# Reading a nanobody interface with a Cloacibacillus transcriptional regulator

The target is a transcriptional regulator from Cloacibacillus, possibly a single domain of it. All structures here are computed, so every effect on binding is a prediction rather than a measurement.

Target sequence: MVYKNGFRVWDEEFERELYTSEEIQENNIQAQLMCELIRARQEKNVSQRDLKEMTGIAQSTIARIESGATVPSLTTLIKILAPLGKTLAIVPITKN

Starting nanobody: QVQLQESGGGLVQAGGSLRLSCAVSGSILIIMDSGWYRQAPGKQREFVASIKIFNKTKYRDSVKGRFTISRDNAKNTVYLQMNSLKPEDTAVYYCNAIRKGNYGRRSVYEYWGQGTQVTVSS

Co-folded model of the target and the binder:
């Protein structure tokens, strides 16, 4: 438990009091995935409309995925990532 | 820089309702966890509610069933709907946002608002 200026601050111990390890891991993976998706598209100057044309996925679906309104299926994610030069990998969990 | 601004506080009669808002600038909510905390005079700040980026929520037991945390990613805003307010809920309410780092890396940034006063009269 960590305090700053008399406040309990958020830390890993407090998070584990509230959420299970699975909930925390799922949240962190989804956050990172969304971050990488948005960044990859912007870095290549690919619009959501361009991505629709490359993948056949509706522009509204792409927009909802990027806004966090919809969680993409694995198949959809692979289709979006490929023209952006990205893929998925299973990696060891790294502790900090 | 990420900045948070709470609003919606005020004076309300016991049994009443308020909705607090926390507007986030300088980042986007879909990569942040958020929460509400409160501090009454002379007491330590206490946890009220949290929301994960995909809307899993947790509440302090004493507010469960009365308070609801939610988020609107399009408006980049986190809300706390407070119903059935009691004098014991009187406090300054703070929101926070926690930007997660890269997967598997220790790069967590925590941002706080300046607070909004909620006063519940009996």
């Amino acid at each position: 438990m960590v305090y700053k200026n008399g406040f309990r601050v958020w830390d890993e111990e407090f998070e584990r009091e509230l959420y299970t390890s699975e909930e925390i891991q799922e949240n962190n993976i989804q956050a990172q995935l969304m971050c990488e998706l948005i960044r990859a598209r912007q870095e290549k100057n690919v619009s959501q409309r361009d991505l629709k044309e490359m993948t056949g996925i509706a522009q509204s679906t792409i927009a909802r995925i990027e806004s966090g309104a919809t969680v993409p299926s694995l198949t959809t994610l692979i289709k979006i990532l490929a023209p952006l030069g990205k893929t998925l990998a299973i990696v060891p969990i790294t502790k900090n | 820089q990420v900045q948070l601004q709470e609003s919606g506080g005020g004076l309300v009669q016991a049994g009443g309702s308020l909705r607090l808002s926390c507007a986030v600038s300088g980042s986007i909510l879909i990569i942040m966890d958020s929460g509400w905390y409160r501090q009454a005079p002379g007491k330590q700040r206490e946890f009220v509610a949290s929301i994960k980026i995909f809307n899993k929520t947790k509440y302090r037991d004493s507010v469960k069933g009365r308070f609801t945390i939610s988020r609107d990613n399009a408006k980049n805003t986190v809300y706390l709907q407070m119903n059935s307010l009691k004098p014991e809920d009187t406090a300054v309410y703070y929101c926070n946002a926690i930007r997660k780092g890269n997967y598997g890396r220790r790069s967590v940034y925590e941002y706080w608002g300046q607070g909004t006063q909620v006063t519940v009269s009996s």

Numbering runs sequentially along each chain, without an antibody scheme. The nanobody's CDR2 lies across target Y19 and the helix bearing E23, N27 and A31. CDR1 meets target N27, C35 and S67, while CDR3 reaches W10, E15 and N28. Framework residues cover target F7, F14 and L18.

Each design makes replacements in the nanobody and is compared with the incumbent, the best design so far.

## Across the CDR loops

What happens with I31L, I51F and G101L, one in each CDR?

Result: Predicted affinity is lower. I31 rests against target C35, I51 grazes target Y19, and G101 has no stable partner. The new design has no reliable pose, so the cause is unresolved.

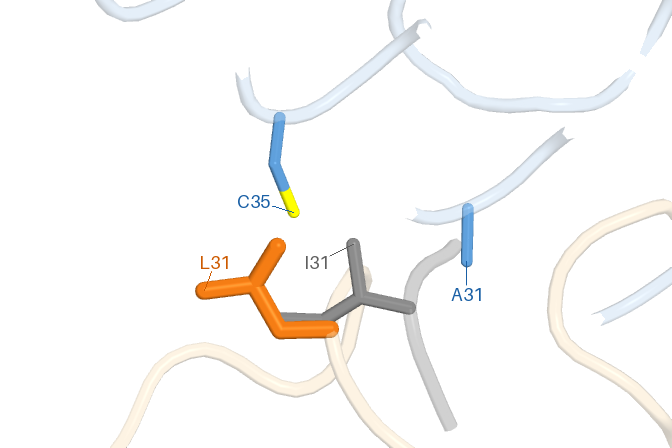
I31L near target A31 and C35, with the old side chain gray, the new one orange and target residues blue. These views use one predicted model apiece and draw its polar contacts as dashes; some don't hold up in repeat predictions, and the text doesn't count them.

How do I98T and G104Q in CDR3 fare?

Result: The design is less likely to bind, by the model. I98 lies against target W10, and G104 only brushes target T94. Smaller, polar threonine may cover the indole poorly, but no dependable pose emerges to show this.

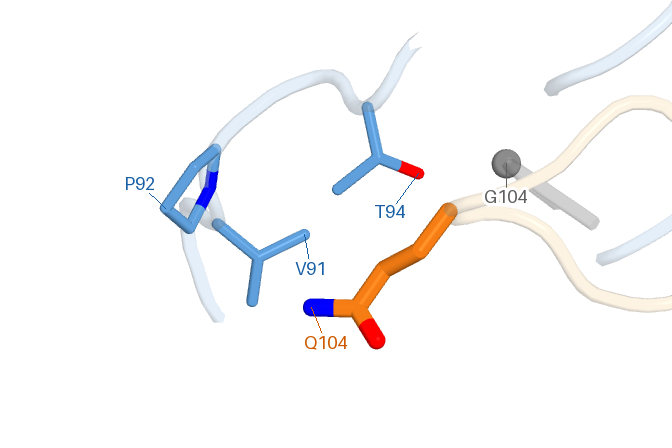
G104Q with target V91, P92 and T94.

What follows from D33I in CDR1, K52L in CDR2 and V108R in CDR3?

Result: The combination is expected to enhance affinity and becomes the incumbent. D33 hydrogen-bonds to target N27 but sits near the like-charged E15; I33 instead packs against target W10 and E15. L52 gives up lysine's salt bridge to E15 while staying on target Y19 and N27. R108 reaches target D11, where valine had no steady partner. Relieving repulsion and covering aromatic rings plausibly help, though no replacement is isolated.

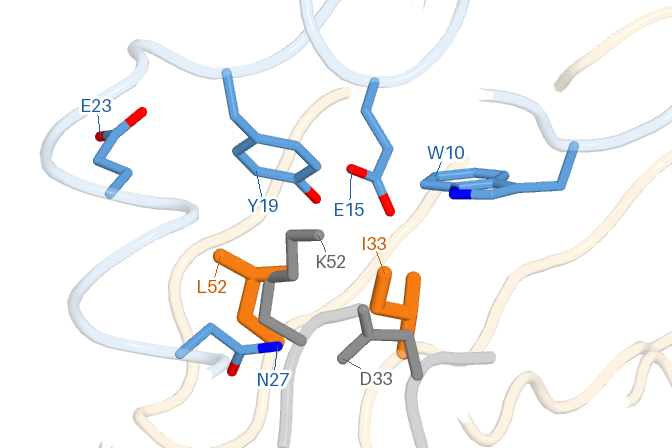
K52L and D33I among target W10, E15, Y19, E23 and N27.

## CDR2 and the surface around target Y19

What do I51M and L52V do?

Result: They are expected to reduce affinity. Position 51 remains peripheral, and V52 still meets target Y19 and N27, but binder S50 loses its backbone hydrogen bond with Y19. Shorter valine may support this patch less well.

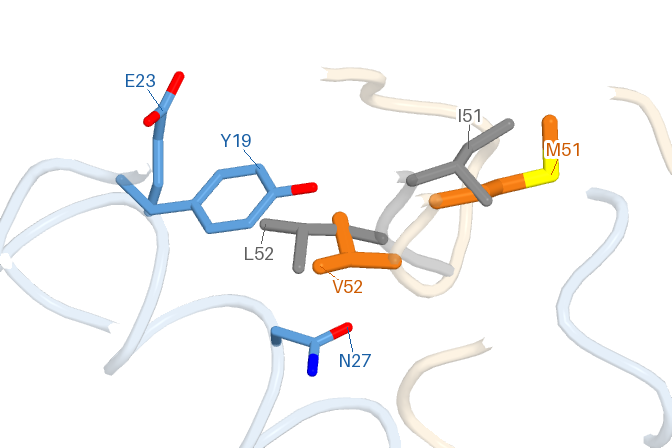
L52V and I51M near target Y19, E23 and N27.

How does L52A fare alongside K100Y in CDR3?

Result: Predicted affinity drops, and the pose is uncertain. Alanine removes most of the side chain lying on target Y19 and N27, while tyrosine removes the charge paired with target E15. Either could matter.

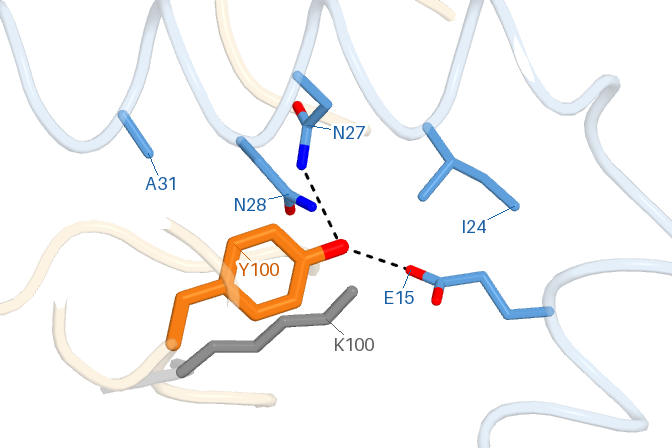
K100Y with target E15, I24, N27, N28 and A31.

What about I51V with I53Y?

Result: Predicted affinity is about the same, so the incumbent stays. V51, like isoleucine, hardly engages target Y19. Y53 keeps the backbone hydrogen bond to target N27 and adds one to the backbone of E66, but stops packing against N27 and Q30. The changes may offset each other.

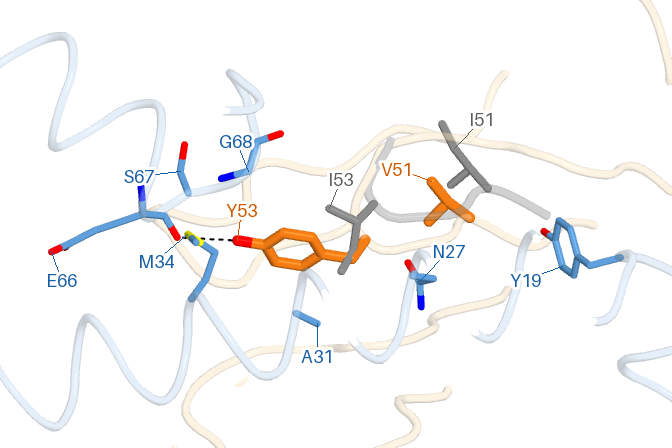
I53Y and I51V with target Y19, N27, A31, M34 and E66.

How do I53L and F54L compare?

Result: This design is more likely to bind, by the model, and is carried forward. L53 retains the backbone bond to target N27 and sits on Q30, A31 and M34. L54 meets target E26, Q30 and V71, just as phenylalanine does. Leucines may fit the helix more comfortably, but the contacts show no clear reason for the gain.

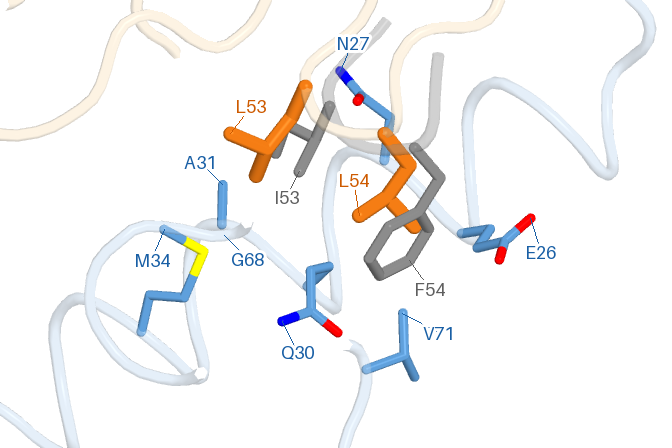
I53L and F54L beside target E26, N27, Q30, A31, M34 and V71.

What is the effect of S50F, I51Y and L52R?

Result: Predicted affinity is far lower, with no trustworthy pose. S50 fits against target W10 and Y19 and hydrogen-bonds to Y19. Phenylalanine lacks its hydroxyl, and enlarging these neighbors together probably crowds the patch while placing a charge where leucine packs.

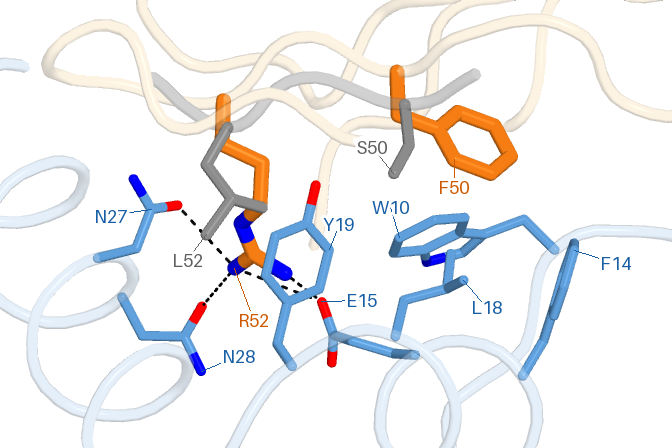
L52R and S50F with target W10, F14, E15, L18, Y19 and N27.

What happens when L52V accompanies T57N?

Result: The pair is expected to reduce affinity sharply. V52 keeps target Y19 and N27 but no longer reaches E23, and N57 loses threonine's glancing contact with Y19. Binder S50 again loses its backbone bond with Y19. That loss in both valine designs implicates position 52, though T57N may contribute.

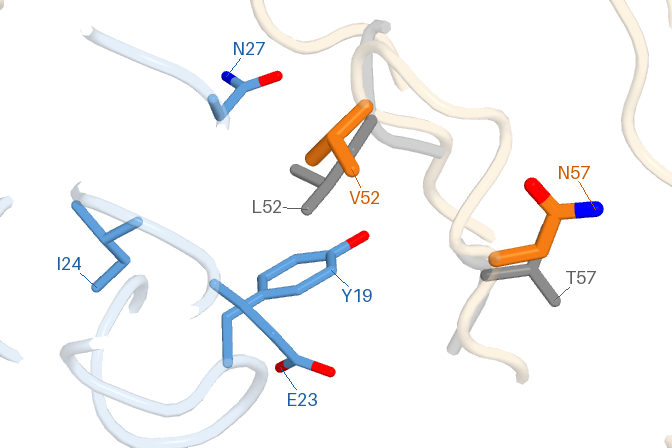
L52V and T57N near target Y19, E23, I24 and N27.

## The loops along the target's central helix

What do I33L in CDR1 and G101Y in CDR3 change?

Result: Predicted affinity is essentially unchanged, and neither is kept. L33 still covers target W10 but leaves E15. Y101 only skims target C35, as glycine skims Q32, so the added ring appears to find little use.

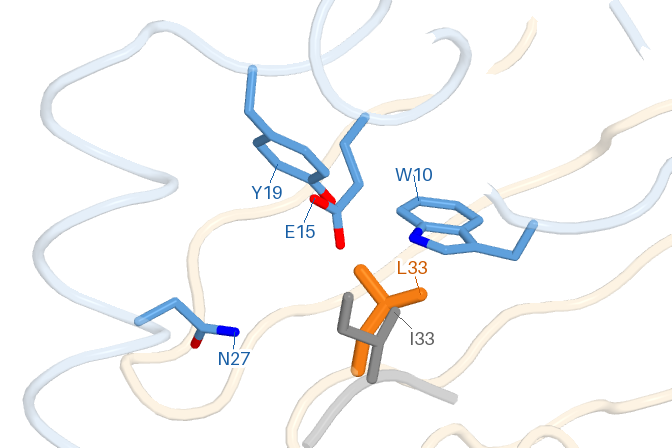
I33L with target W10, E15, Y19 and N27.

How do K56R in CDR2 and E110D in CDR3 fare?

Result: Predicted affinity is higher, making this the incumbent. K56 forms salt bridges with target E23 and E26. R56 keeps the E26 bridge and lies against Y19 and E23, a setting that may suit its broad, flat guanidinium. D110 loses glutamate's faint contact with target V9 and W10. Binder K100 also gains packing on target A31 and C35, so credit remains uncertain.

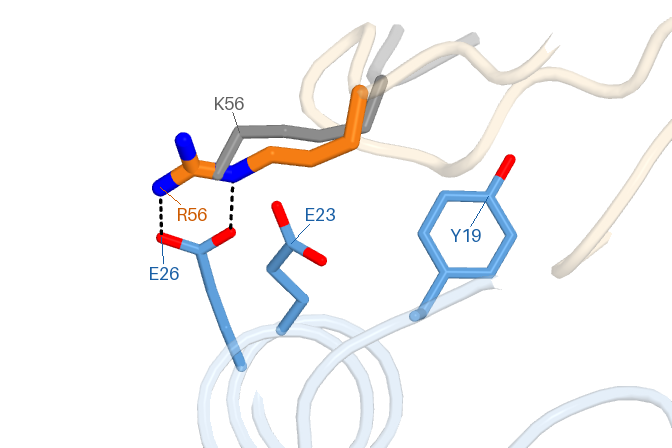
K56R beside target Y19, E23 and E26.

What comes of M32P in CDR1 with N102Y in CDR3?

Result: Binding is less likely, by the model. P32 preserves the backbone bond to target N27 and contact with A31, but loses methionine's packing on N28. N102 skims target C35, whereas Y102 settles on Q32, which binder K100 leaves. Rigid proline may unsettle the neighboring loops.

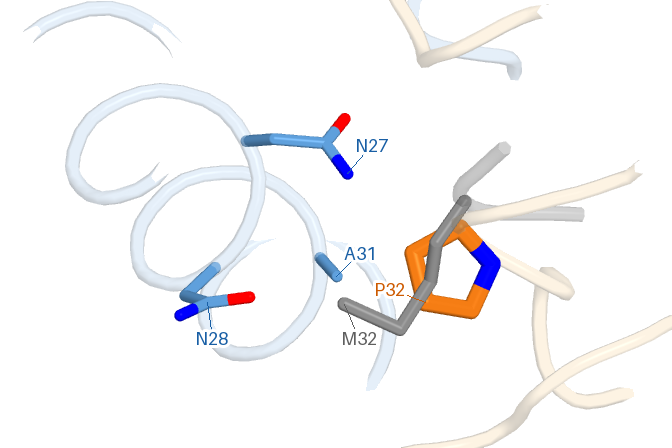
M32P near target N27, N28 and A31.

And I98D with N102Y, both in CDR3?

Result: This pairing is expected to reduce affinity. A hydrophobic contact with target W10 gives way to a carboxylate near target E15, probably causing repulsion. Y102 here only grazes target R39.

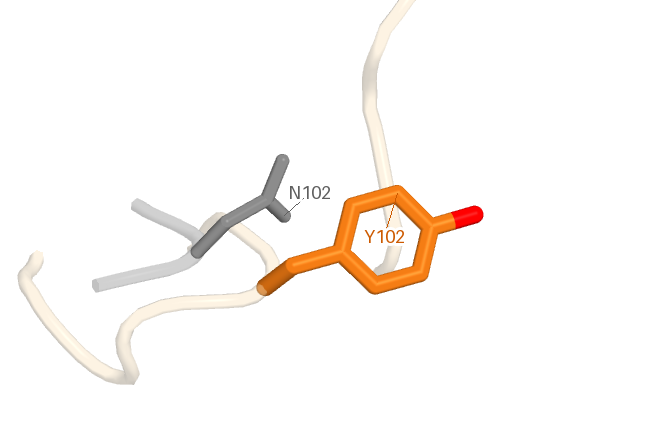
N102Y, with no target residue close enough to be drawn.

What follows from I30W in CDR1 and R56K in CDR2?

Result: Predicted affinity falls. I30 nestles against target A31, M34 and C35, while W30 retains only C35, suggesting that it is too bulky. K56 touches target Y19 but lacks arginine's E23 packing and E26 salt bridge.

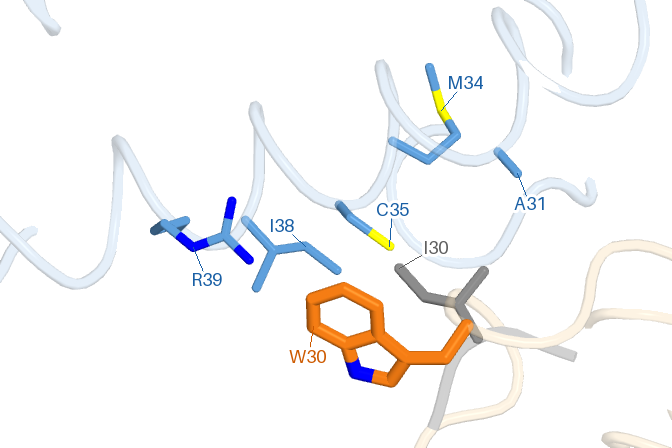
I30W with target A31, M34, C35, I38 and R39.

How does M32P fare with K100Y?

Result: By the model, the design is less likely to bind. P32 again loses target N28. K100 lies along target A31, Q32 and C35 and hydrogen-bonds to Q32; Y100 trades these for N28 packing and a hydrogen bond to E15. Flexible side chains may suit both positions better, although neither is changed alone.

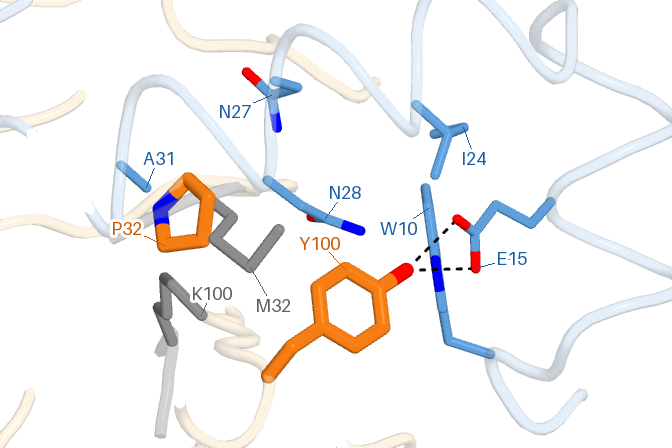
K100Y and M32P near target E15, N27, N28 and A31, with the old binder laid onto the new pose.

What about S34M in CDR1 with N102Y?

Result: These replacements are expected to enhance affinity, and both are kept. Y102 goes well beyond asparagine's light touch, packing against target C35, I38 and R39 and hydrogen-bonding with R39 and Q42. Neither serine nor methionine at binder position 34 steadily contacts the target. Since Y102 sits differently in the earlier designs, M34 may help position CDR3 from within.

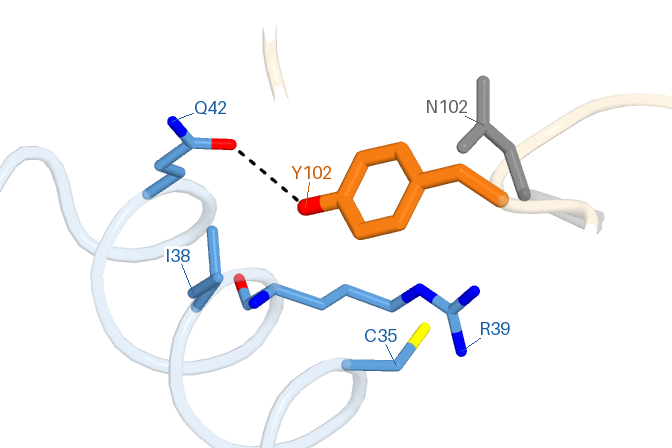
N102Y among target C35, I38, R39 and Q42.

What do I33L and L52M do together?

Result: Predicted affinity is lower. L33 covers target W10 as isoleucine does. M52 adds target E15 and I24 to leucine's Y19 and N27, but binder Y102 loses a backbone hydrogen bond to target R39. Wider contact need not mean a better fit, and the cause remains unclear.

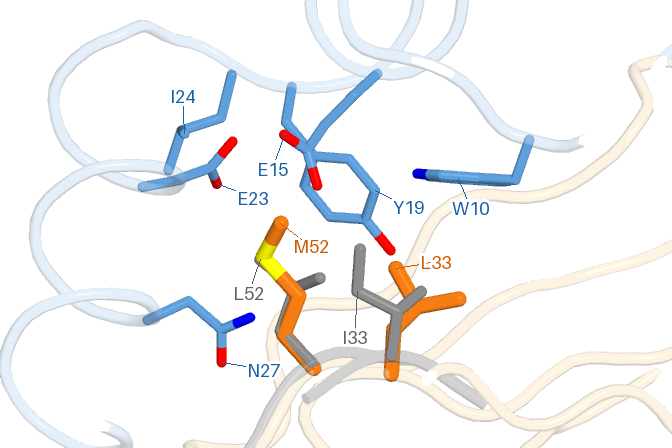
L52M and I33L with target W10, E15, Y19, E23, I24 and N27.

## The whole interface

The best design carries D33I, S34M, K52L, I53L, F54L, K56R, N102Y, V108R and E110D. Its predicted affinity is far higher than the starting design's, and its interface is modeled with confidence.

Final nanobody: QVQLQESGGGLVQAGGSLRLSCAVSGSILIIMIMGWYRQAPGKQREFVASILLLNRTKYRDSVKGRFTISRDNAKNTVYLQMNSLKPEDTAVYYCNAIRKGYYGRRSRYDYWGQGTQVTVSS

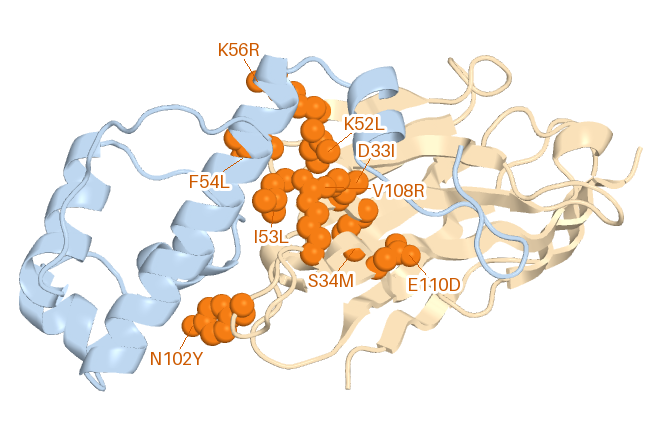
The final complex, with the target pale blue, the binder pale orange and side chains that differ from the start as orange spheres.

The predictions favor aliphatic side chains at binder 33 and 98 against target W10, and a small hydrogen-bonding serine at 50 with leucine at 52 against target Y19. Along the target helix, they favor compact hydrophobics at binder 30, 53 and 54, methionine at 32, and backbone bonds from 32 and 53 to target N27. Framework R45, F47 and W112 cover target F7, F14 and L18.

Around this core, the favored design places R56 by target E26, K100 by Q32, and R108 by E15 and N28. Binder Y102, accompanied by M34, extends the interface to target R39 and Q42.

The predictions argue against acidic side chains near target E15, bulk at binder 30 or across 50 to 52, proline at 32, tyrosine at 100, and shortening L52. Because the replacements come in combinations, each preference is an inference.